# Antibody recognition of the sulfur carrier ThiS

The antibody Fv in this study covers a mixed surface on the bacterial sulfur carrier protein ThiS. Nonpolar side chains line a stretch of β-sheet, arginines and lysines lie around them, and the C-terminal tail, ending in two glycines, reaches between the heavy and light chains.

Target sequence: MVNSEIRINGRSEPLVHATVADLVAGKGVEPQGRGVAVAVNGQIVPRTAWPDTRLAPGDAVEIVRALKGG

Starting antibody: VH: QVQLVQSGAEVKETGESLNISCKVSGNSFMFLSYSWVRQMPGNGLEWMGRIFPYESDINYRPSFQGHVTISADKSTSTAYLQWRSLKASDTAMYYCARFNVSIGPSSSELGHSAIWGQGTMVTVSS VL: EIVMTQSPLTLPVTPGAPASISCRSSQSLLDSNGNTYLDWYLQKPGQSPQLLIYLASNRASGVPDRFSGSGSGTDFTLKISRVEAEDVGVYYCMQSLETRDFGQGTRLEIK

Backbone model:
């Protein structure tokens, strides 16, 4: 049993970020970037809550870009 | 799995109001942007505008700004296209569409998709 | 507003023959992130449009490999290596860099 991973957009990846904000920045989202939506375990995480939303092993994260391409 | 189900065909007269809907199944409504696309009889596709419910962000093609209103109801996962006063030139097929592009490395084919509603035919007699 | 110009507007094709559709944008669709925001759609008779190609050259899920997209900047091409009867319909390019703009459409017909 491996507890050091999370799922991001349906793919397992190593858990290497403490918060949603750190995860999103690691995916190349600009600090002022609009049009990005995040949910953790099916719960919407508003952008203002990204810095305070901690990630845990086994979390299912969805990150989408809704304006460009979307 | 995810479906965009539009309200039924409408037959209206010039000057009447109209609100057509696009209900999104599943729990993804807040994450994604929903566009309205017009197709006049015998003509091509024309993007009218979109709404991104997560940020309550609405963008219109300038030619539609002020003529239609795009909105959403988060509690019912439904997007709306509304006219206050219909014109005969509003006679067209109207589609809602959801586009999706995943952030970061492409993790699945599902991260790049487009889903269209079945269309709502609106006929406006003068 | 980005003007999207397709050619030809009508494309009669013999079954089994290749087809090629051109799309030109009034501005570059290449973004600073390295992606090129040009998509191709097919609208079959009586149906809603369906995505064929995204980001200039990627086939959408379930799209046969006889469809391919190419190009960058402002000039794009959709190719069908061997046209089948089920390919009949209207093909649209669409830019998705900012808002959305469709080309005029190319009606593919079997002759």

All structures and binding outcomes here are computational estimates, with no measurement behind them. Each round alters the parent, meaning the best design so far, and is compared with it. Numbering is sequential along each chain rather than following an antibody scheme. Antibody residues are marked heavy or light, and unmarked residues belong to the target.

## CDR-H2 and the target's arginines

Round 1 makes the substitution heavy E55→Q. The glutamate forms salt bridges with the target's R34 and R47 and a hydrogen bond to the backbone of G35. Predicted affinity decreases, and the parent is kept. The variant cannot be placed reliably on the target, though lost charge pairing is a plausible cause in this starting arrangement.

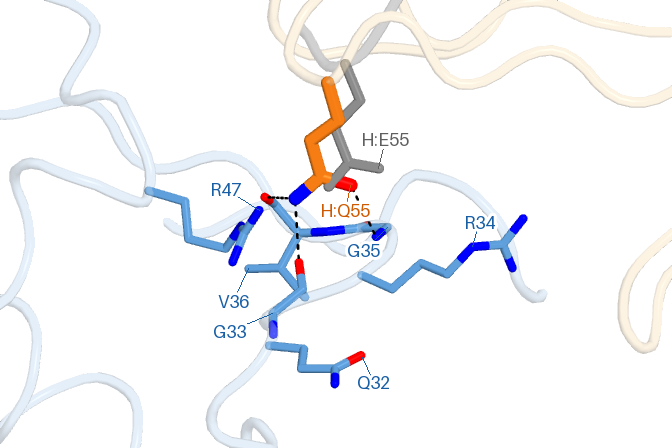
Heavy E55→Q near the target's R34, G35 and R47, with the old side chain gray, the new one orange and target residues blue. Each close-up shows one of several predicted models, with close polar atoms joined by dashes; a bond that most other predictions lack is treated as absent in the text.

Round 2 turns to the neighbor, with heavy Y54→E. The tyrosine lies against A37, I44 and P46 and hydrogen-bonds to the backbone of V45 and R47. Predicted affinity rises sharply, and this variant becomes the parent. The glutamate forms a salt bridge with R47, while heavy F31 leaves A37, V38 and A39 and meets P46. A carboxylate probably suits this basic edge better than an aromatic ring does.

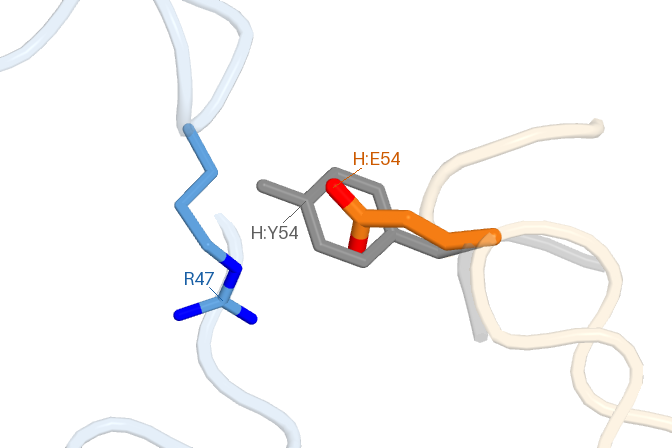
Heavy Y54→E beside the target's R47, with the old binder laid onto the new pose.

## CDR-H3 along the C-terminal strand

In round 3, heavy N100→T replaces an asparagine that only grazes R65, A66, K68 and G69. The variant is predicted to bind more tightly and is carried forward. Threonine rests against V64 and R65, and the antibody shifts. Heavy F31 gains a backbone hydrogen bond with V36 and joins heavy L32 against A37, while heavy L32 and heavy S33 release A66. The compact, branched side chain may seat the loop better against the strand.

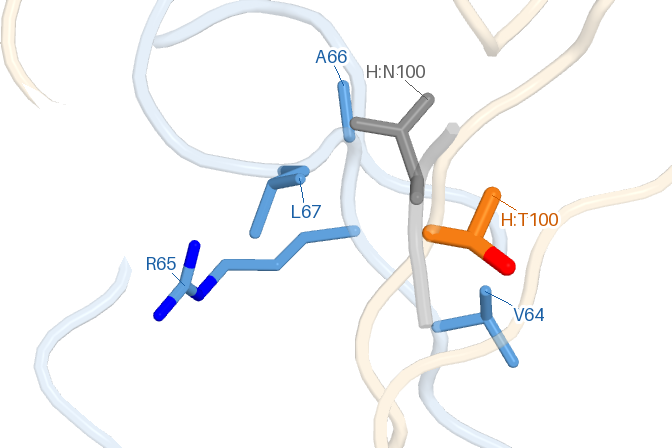
Heavy N100→T near the target's V64, R65, A66 and L67, with the old binder laid onto the new pose.

Round 4 tests heavy V101→L. The valine touches R65 and L67, and its backbone hydrogen-bonds to that of R65. Predicted affinity falls steeply, so valine stays. No dependable model of the complex emerges. Valine favors an extended backbone, and the longer leucine may disturb the pairing or crowd the site.

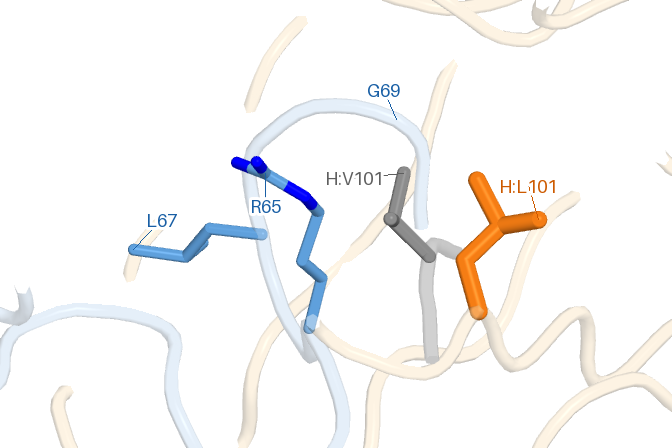
Heavy V101→L beside the target's R65, L67 and G69.

Round 5 combines heavy P105→K/E109→T. The proline brushes R11, E13 and K27, and the glutamate forms a salt bridge with R65. The calculation strongly disfavors the pair, which is dropped. Lysine scarcely reaches R11, threonine hydrogen-bonds to E62, and a shift in pose undoes the V36 and A37 contacts gained in round 3. Adding positive charge and removing negative charge probably suits this basic surface poorly, but the two effects cannot be separated.

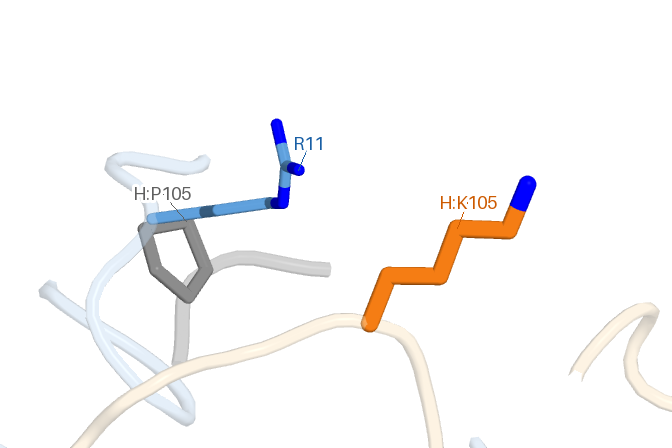
Heavy P105→K near the target's R11, with the old binder laid onto the new pose.

## The charged rim and neighboring loops

Round 6 pairs heavy E54→Q/light D31→E. In the current pose, heavy E54 makes only slight contact with R47, while light D31 forms a salt bridge with K68. Predicted affinity decreases greatly, and the parent stands. Glutamine remains at the fringe of R47, and light E31 pairs with both R65 and K68, but the antibody moves and again loses its hold on V36 and A37. The added salt bridge may not make up for that displacement, and either substitution could be responsible.

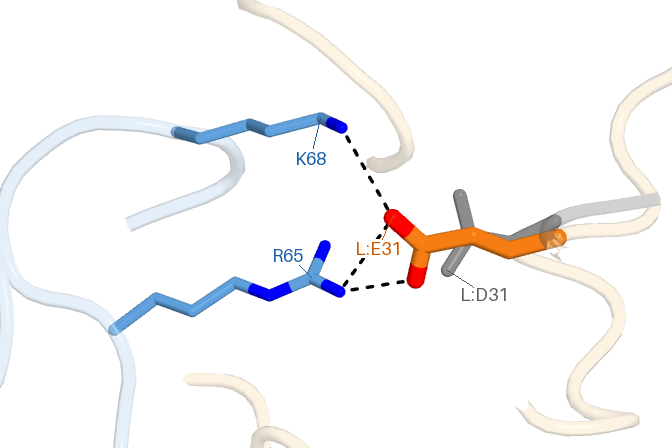
Light D31→E beside the target's R65 and K68, with the old binder laid onto the new pose.

Round 7 lengthens two side chains through heavy D57→E/T100→L. The aspartate pairs with R34, and the threonine contacts V64 and R65. This variant is predicted to bind far more weakly and is set aside. Its placement is uncertain. Leucine might crowd the strand, or glutamate might misplace the charge.

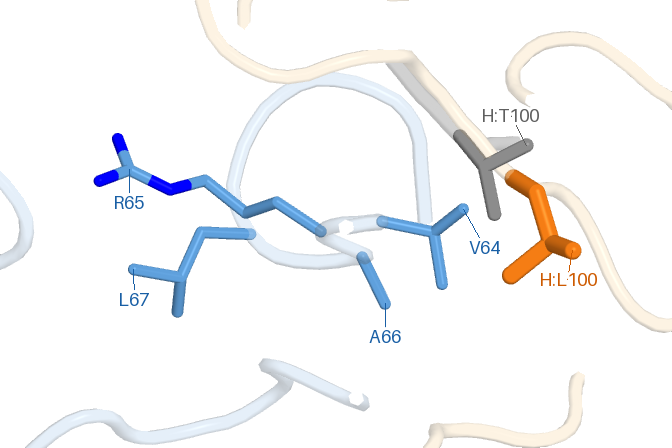
Heavy T100→L near the target's V64, R65, A66 and L67.

In round 8, the substitutions are heavy P105→R/light R100→T. The proline lies at the margin of R11, E13 and K27, while the light-chain arginine rests on L67 and hydrogen-bonds to the backbone of K68 and G70. Predicted affinity falls a long way, and neither is retained. Heavy R105 merely skims N9 and G10, and light T100 hardly meets G69 and G70. Heavy S33 and heavy F52 also lose G70, and heavy S107 loses its bond to K27. A looser grip on the tail and a disturbed CDR-H3 could each contribute.

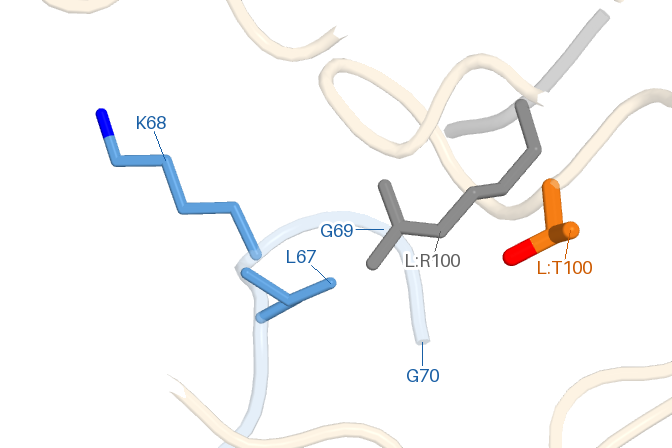
Light R100→T beside the target's L67, K68, G69 and G70.

Round 9 revisits heavy E55→Q in the present parent, where the glutamate only brushes R34. The calculation disfavors it by a wide margin, leaving the parent unchanged. Glutamine sits loosely near R34, G35 and R47, and the pose shifts, giving up the CDR-H1 contacts with V36 and A37. The acid may help orient the antibody even without a close salt bridge.

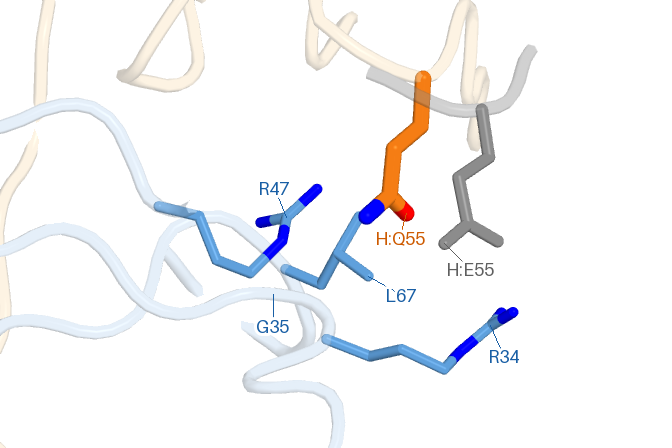
Heavy E55→Q near the target's R34, G35, R47 and L67.

## The nonpolar patch and the tail

Round 10 introduces heavy L32→V/H112→L. The leucine fits against A37 and R65, and the histidine against L67. Predicted affinity decreases sharply, and the pair is discarded. Without a trustworthy pose, the loss cannot be traced to either site.

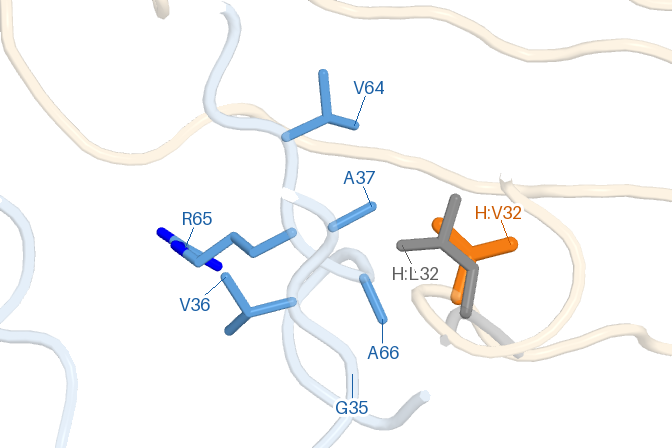
Heavy L32→V near the target's A37, V64 and R65, with the variant laid onto the earlier design's pose.

Round 11 takes heavy L32→V alone, shortening the side chain that meets A37 and R65. It too is predicted to bind much more weakly, so leucine stays. The pose is again unresolved. This substitution is sufficient for a large loss, perhaps because valine cannot reach the sheet. The effect of heavy H112→L by itself remains unknown.

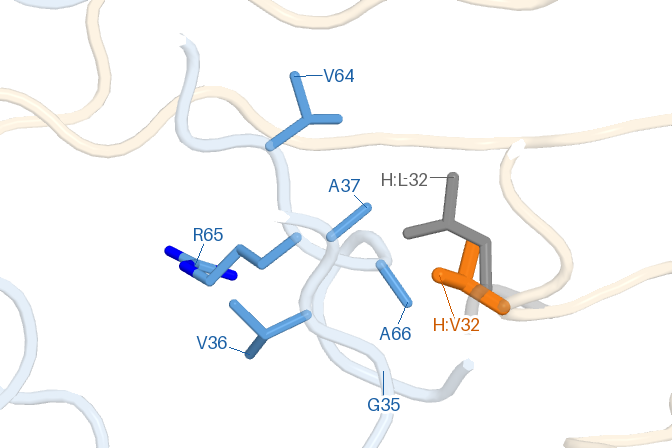
Heavy L32→V alone near the target's V36, A37 and R65, with the variant laid onto the earlier design's pose.

Round 12 examines light R100→M, at the arginine that contacts L67 and the backbone of K68 and G70. Predicted affinity is essentially unchanged, and the parent is retained. Methionine lies against G69 and G70. The tail gains hydrogen bonds from heavy S35, heavy R50 and light S96, while losing contact with heavy S33 and heavy F52. These exchanges seem to balance, suggesting that positive charge is dispensable here.

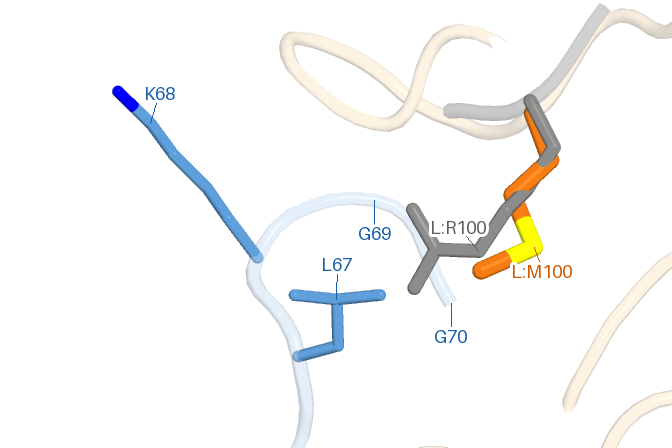
Light R100→M beside the target's L67, K68, G69 and G70.

Round 13 joins heavy F31→Y/E55→Q. The phenylalanine covers A37, I44 and P46 and makes a backbone hydrogen bond with V36, while the glutamate has only marginal contact with R34. Predicted affinity increases, and the pair enters the parent. Tyrosine keeps the phenylalanine's contacts, and glutamine now settles against R34. Since heavy E55→Q alone is disfavored on the same parent in round 9, tyrosine makes the difference in that setting, although its contacts do not show why. Tyrosine alone is untested, so the gain may depend on the combination.

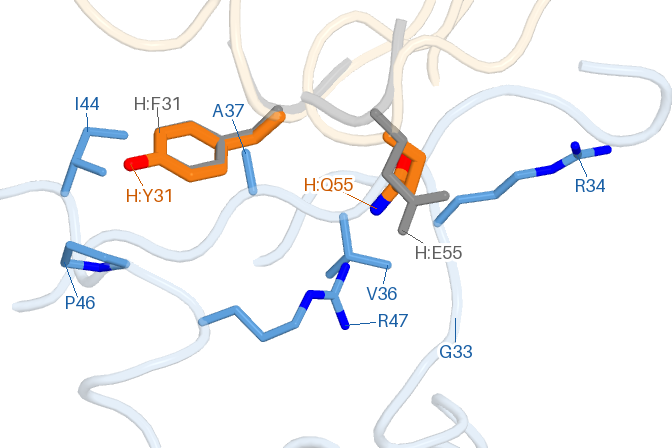
Heavy F31→Y/E55→Q among the target's R34, V36, A37, I44, P46 and R47.

## Side chains flanking the strand and tail

Round 14 removes a hydroxyl with light Y37→F. The tyrosine lies against L67 and K68. Predicted affinity falls markedly, and tyrosine is kept. Phenylalanine contacts R65 instead, light D31 no longer rests against K68, and CDR-H3 loses contacts with N9 and K27. The hydroxyl may help position the ring beside the tail.

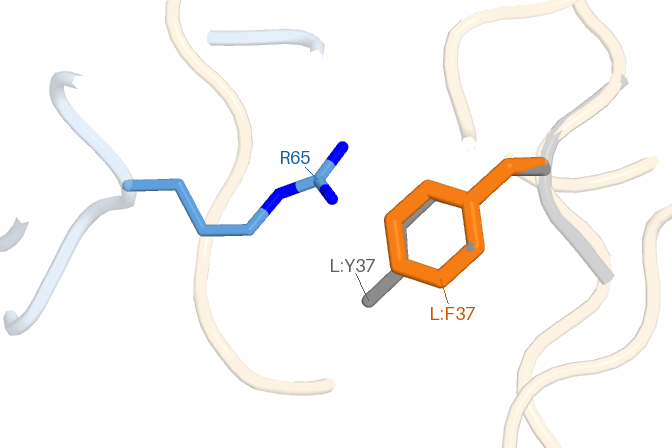
Light Y37→F near the target's R65, with the old binder laid onto the new pose.

Round 15 applies heavy F99→V/I103→Y. The phenylalanine meets L67 through both side chain and backbone. The isoleucine nestles among K27, I63 and R65, with backbone hydrogen bonds to N9 and I63. The variant is strongly disfavored by the calculation and goes no further. Valine makes no lasting target contact. Tyrosine keeps the bond to N9 and touches V29, I63 and R65, but loses K27 and the backbone pairing with I63. Too little bulk at one site, too much at the other, or both could explain the result.

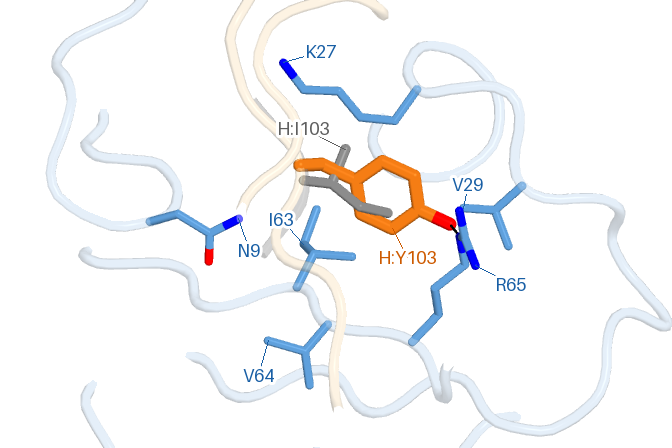
Heavy I103→Y among the target's N9, K27, V29, I63 and R65.

Round 16 makes heavy T100→V, exchanging a hydroxyl for a methyl group in the side chain that touches V64. Predicted affinity decreases greatly, so threonine remains. Valine still meets V64, but heavy S102 loses N9 and light R100 loses its hydrogen bond to K68. Because the shapes are so similar, the hydroxyl may support the loop's conformation, though no bond from it to the target is evident.

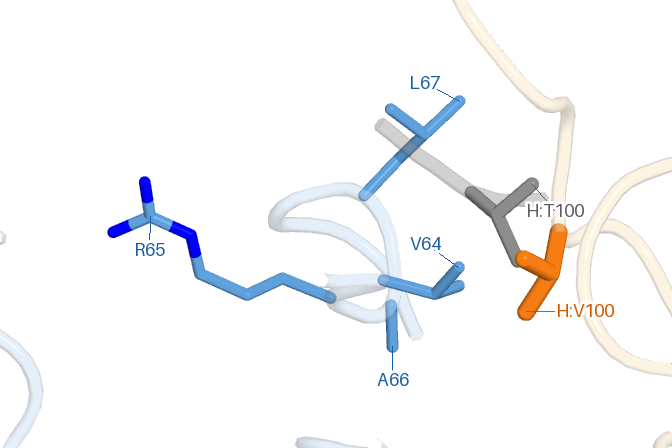
Heavy T100→V near the target's V64, R65, A66 and L67.

## What the ThiS surface asks of a binder

The best design comes from round 13 and carries heavy F31→Y/Y54→E/E55→Q/N100→T. Its modelled interface is confident, and it is predicted to bind far more tightly than the starting antibody.

Final antibody: VH: QVQLVQSGAEVKETGESLNISCKVSGNSFMYLSYSWVRQMPGNGLEWMGRIFPEQSDINYRPSFQGHVTISADKSTSTAYLQWRSLKASDTAMYYCARFTVSIGPSSSELGHSAIWGQGTMVTVSS VL: EIVMTQSPLTLPVTPGAPASISCRSSQSLLDSNGNTYLDWYLQKPGQSPQLLIYLASNRASGVPDRFSGSGSGTDFTLKISRVEAEDVGVYYCMQSLETRDFGQGTRLEIK

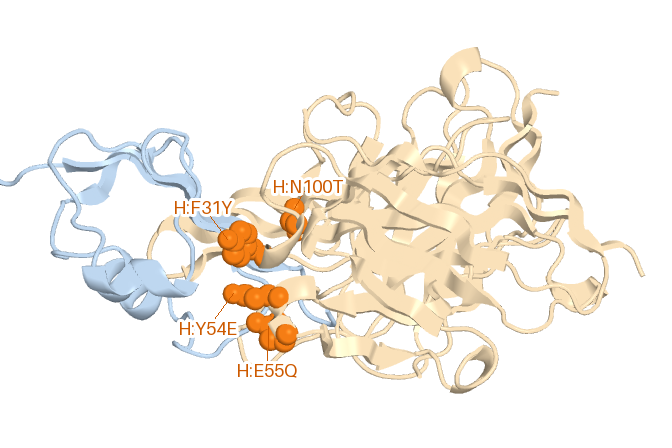
The whole final complex, with the target pale blue, the antibody pale orange and the side chains that differ from the start as orange spheres.

The predictions favor a CDR-H3 that pairs its backbone with the target at I63, R65 and L67, through heavy I103, V101 and F99. Heavy 100 does best with threonine, which is both branched and polar, and heavy 101 with compact valine. On the sheet, the favored arrangement has an aromatic ring at heavy 31 over A37, I44 and P46, with leucine at heavy 32 reaching A37 and V64. The tail prefers tyrosine at light 37 and accepts either arginine or methionine at light 100.

Around the basic rim, the best model places acids at heavy 54, 57 and 109 and light 31, facing R47, R34, R65 and K68 respectively. Of these, only heavy E54 is supported by a single substitution. Glutamine at heavy 55 is favored only alongside heavy Y31.

The calculations argue against shortening heavy L32, enlarging heavy V101, or removing the hydroxyl from heavy T100 or light Y37. Positive charge at heavy 105 is also suspect, though tested only in pairs. Even conservative substitutions deserve caution when they displace CDR-H1 from V36 and A37.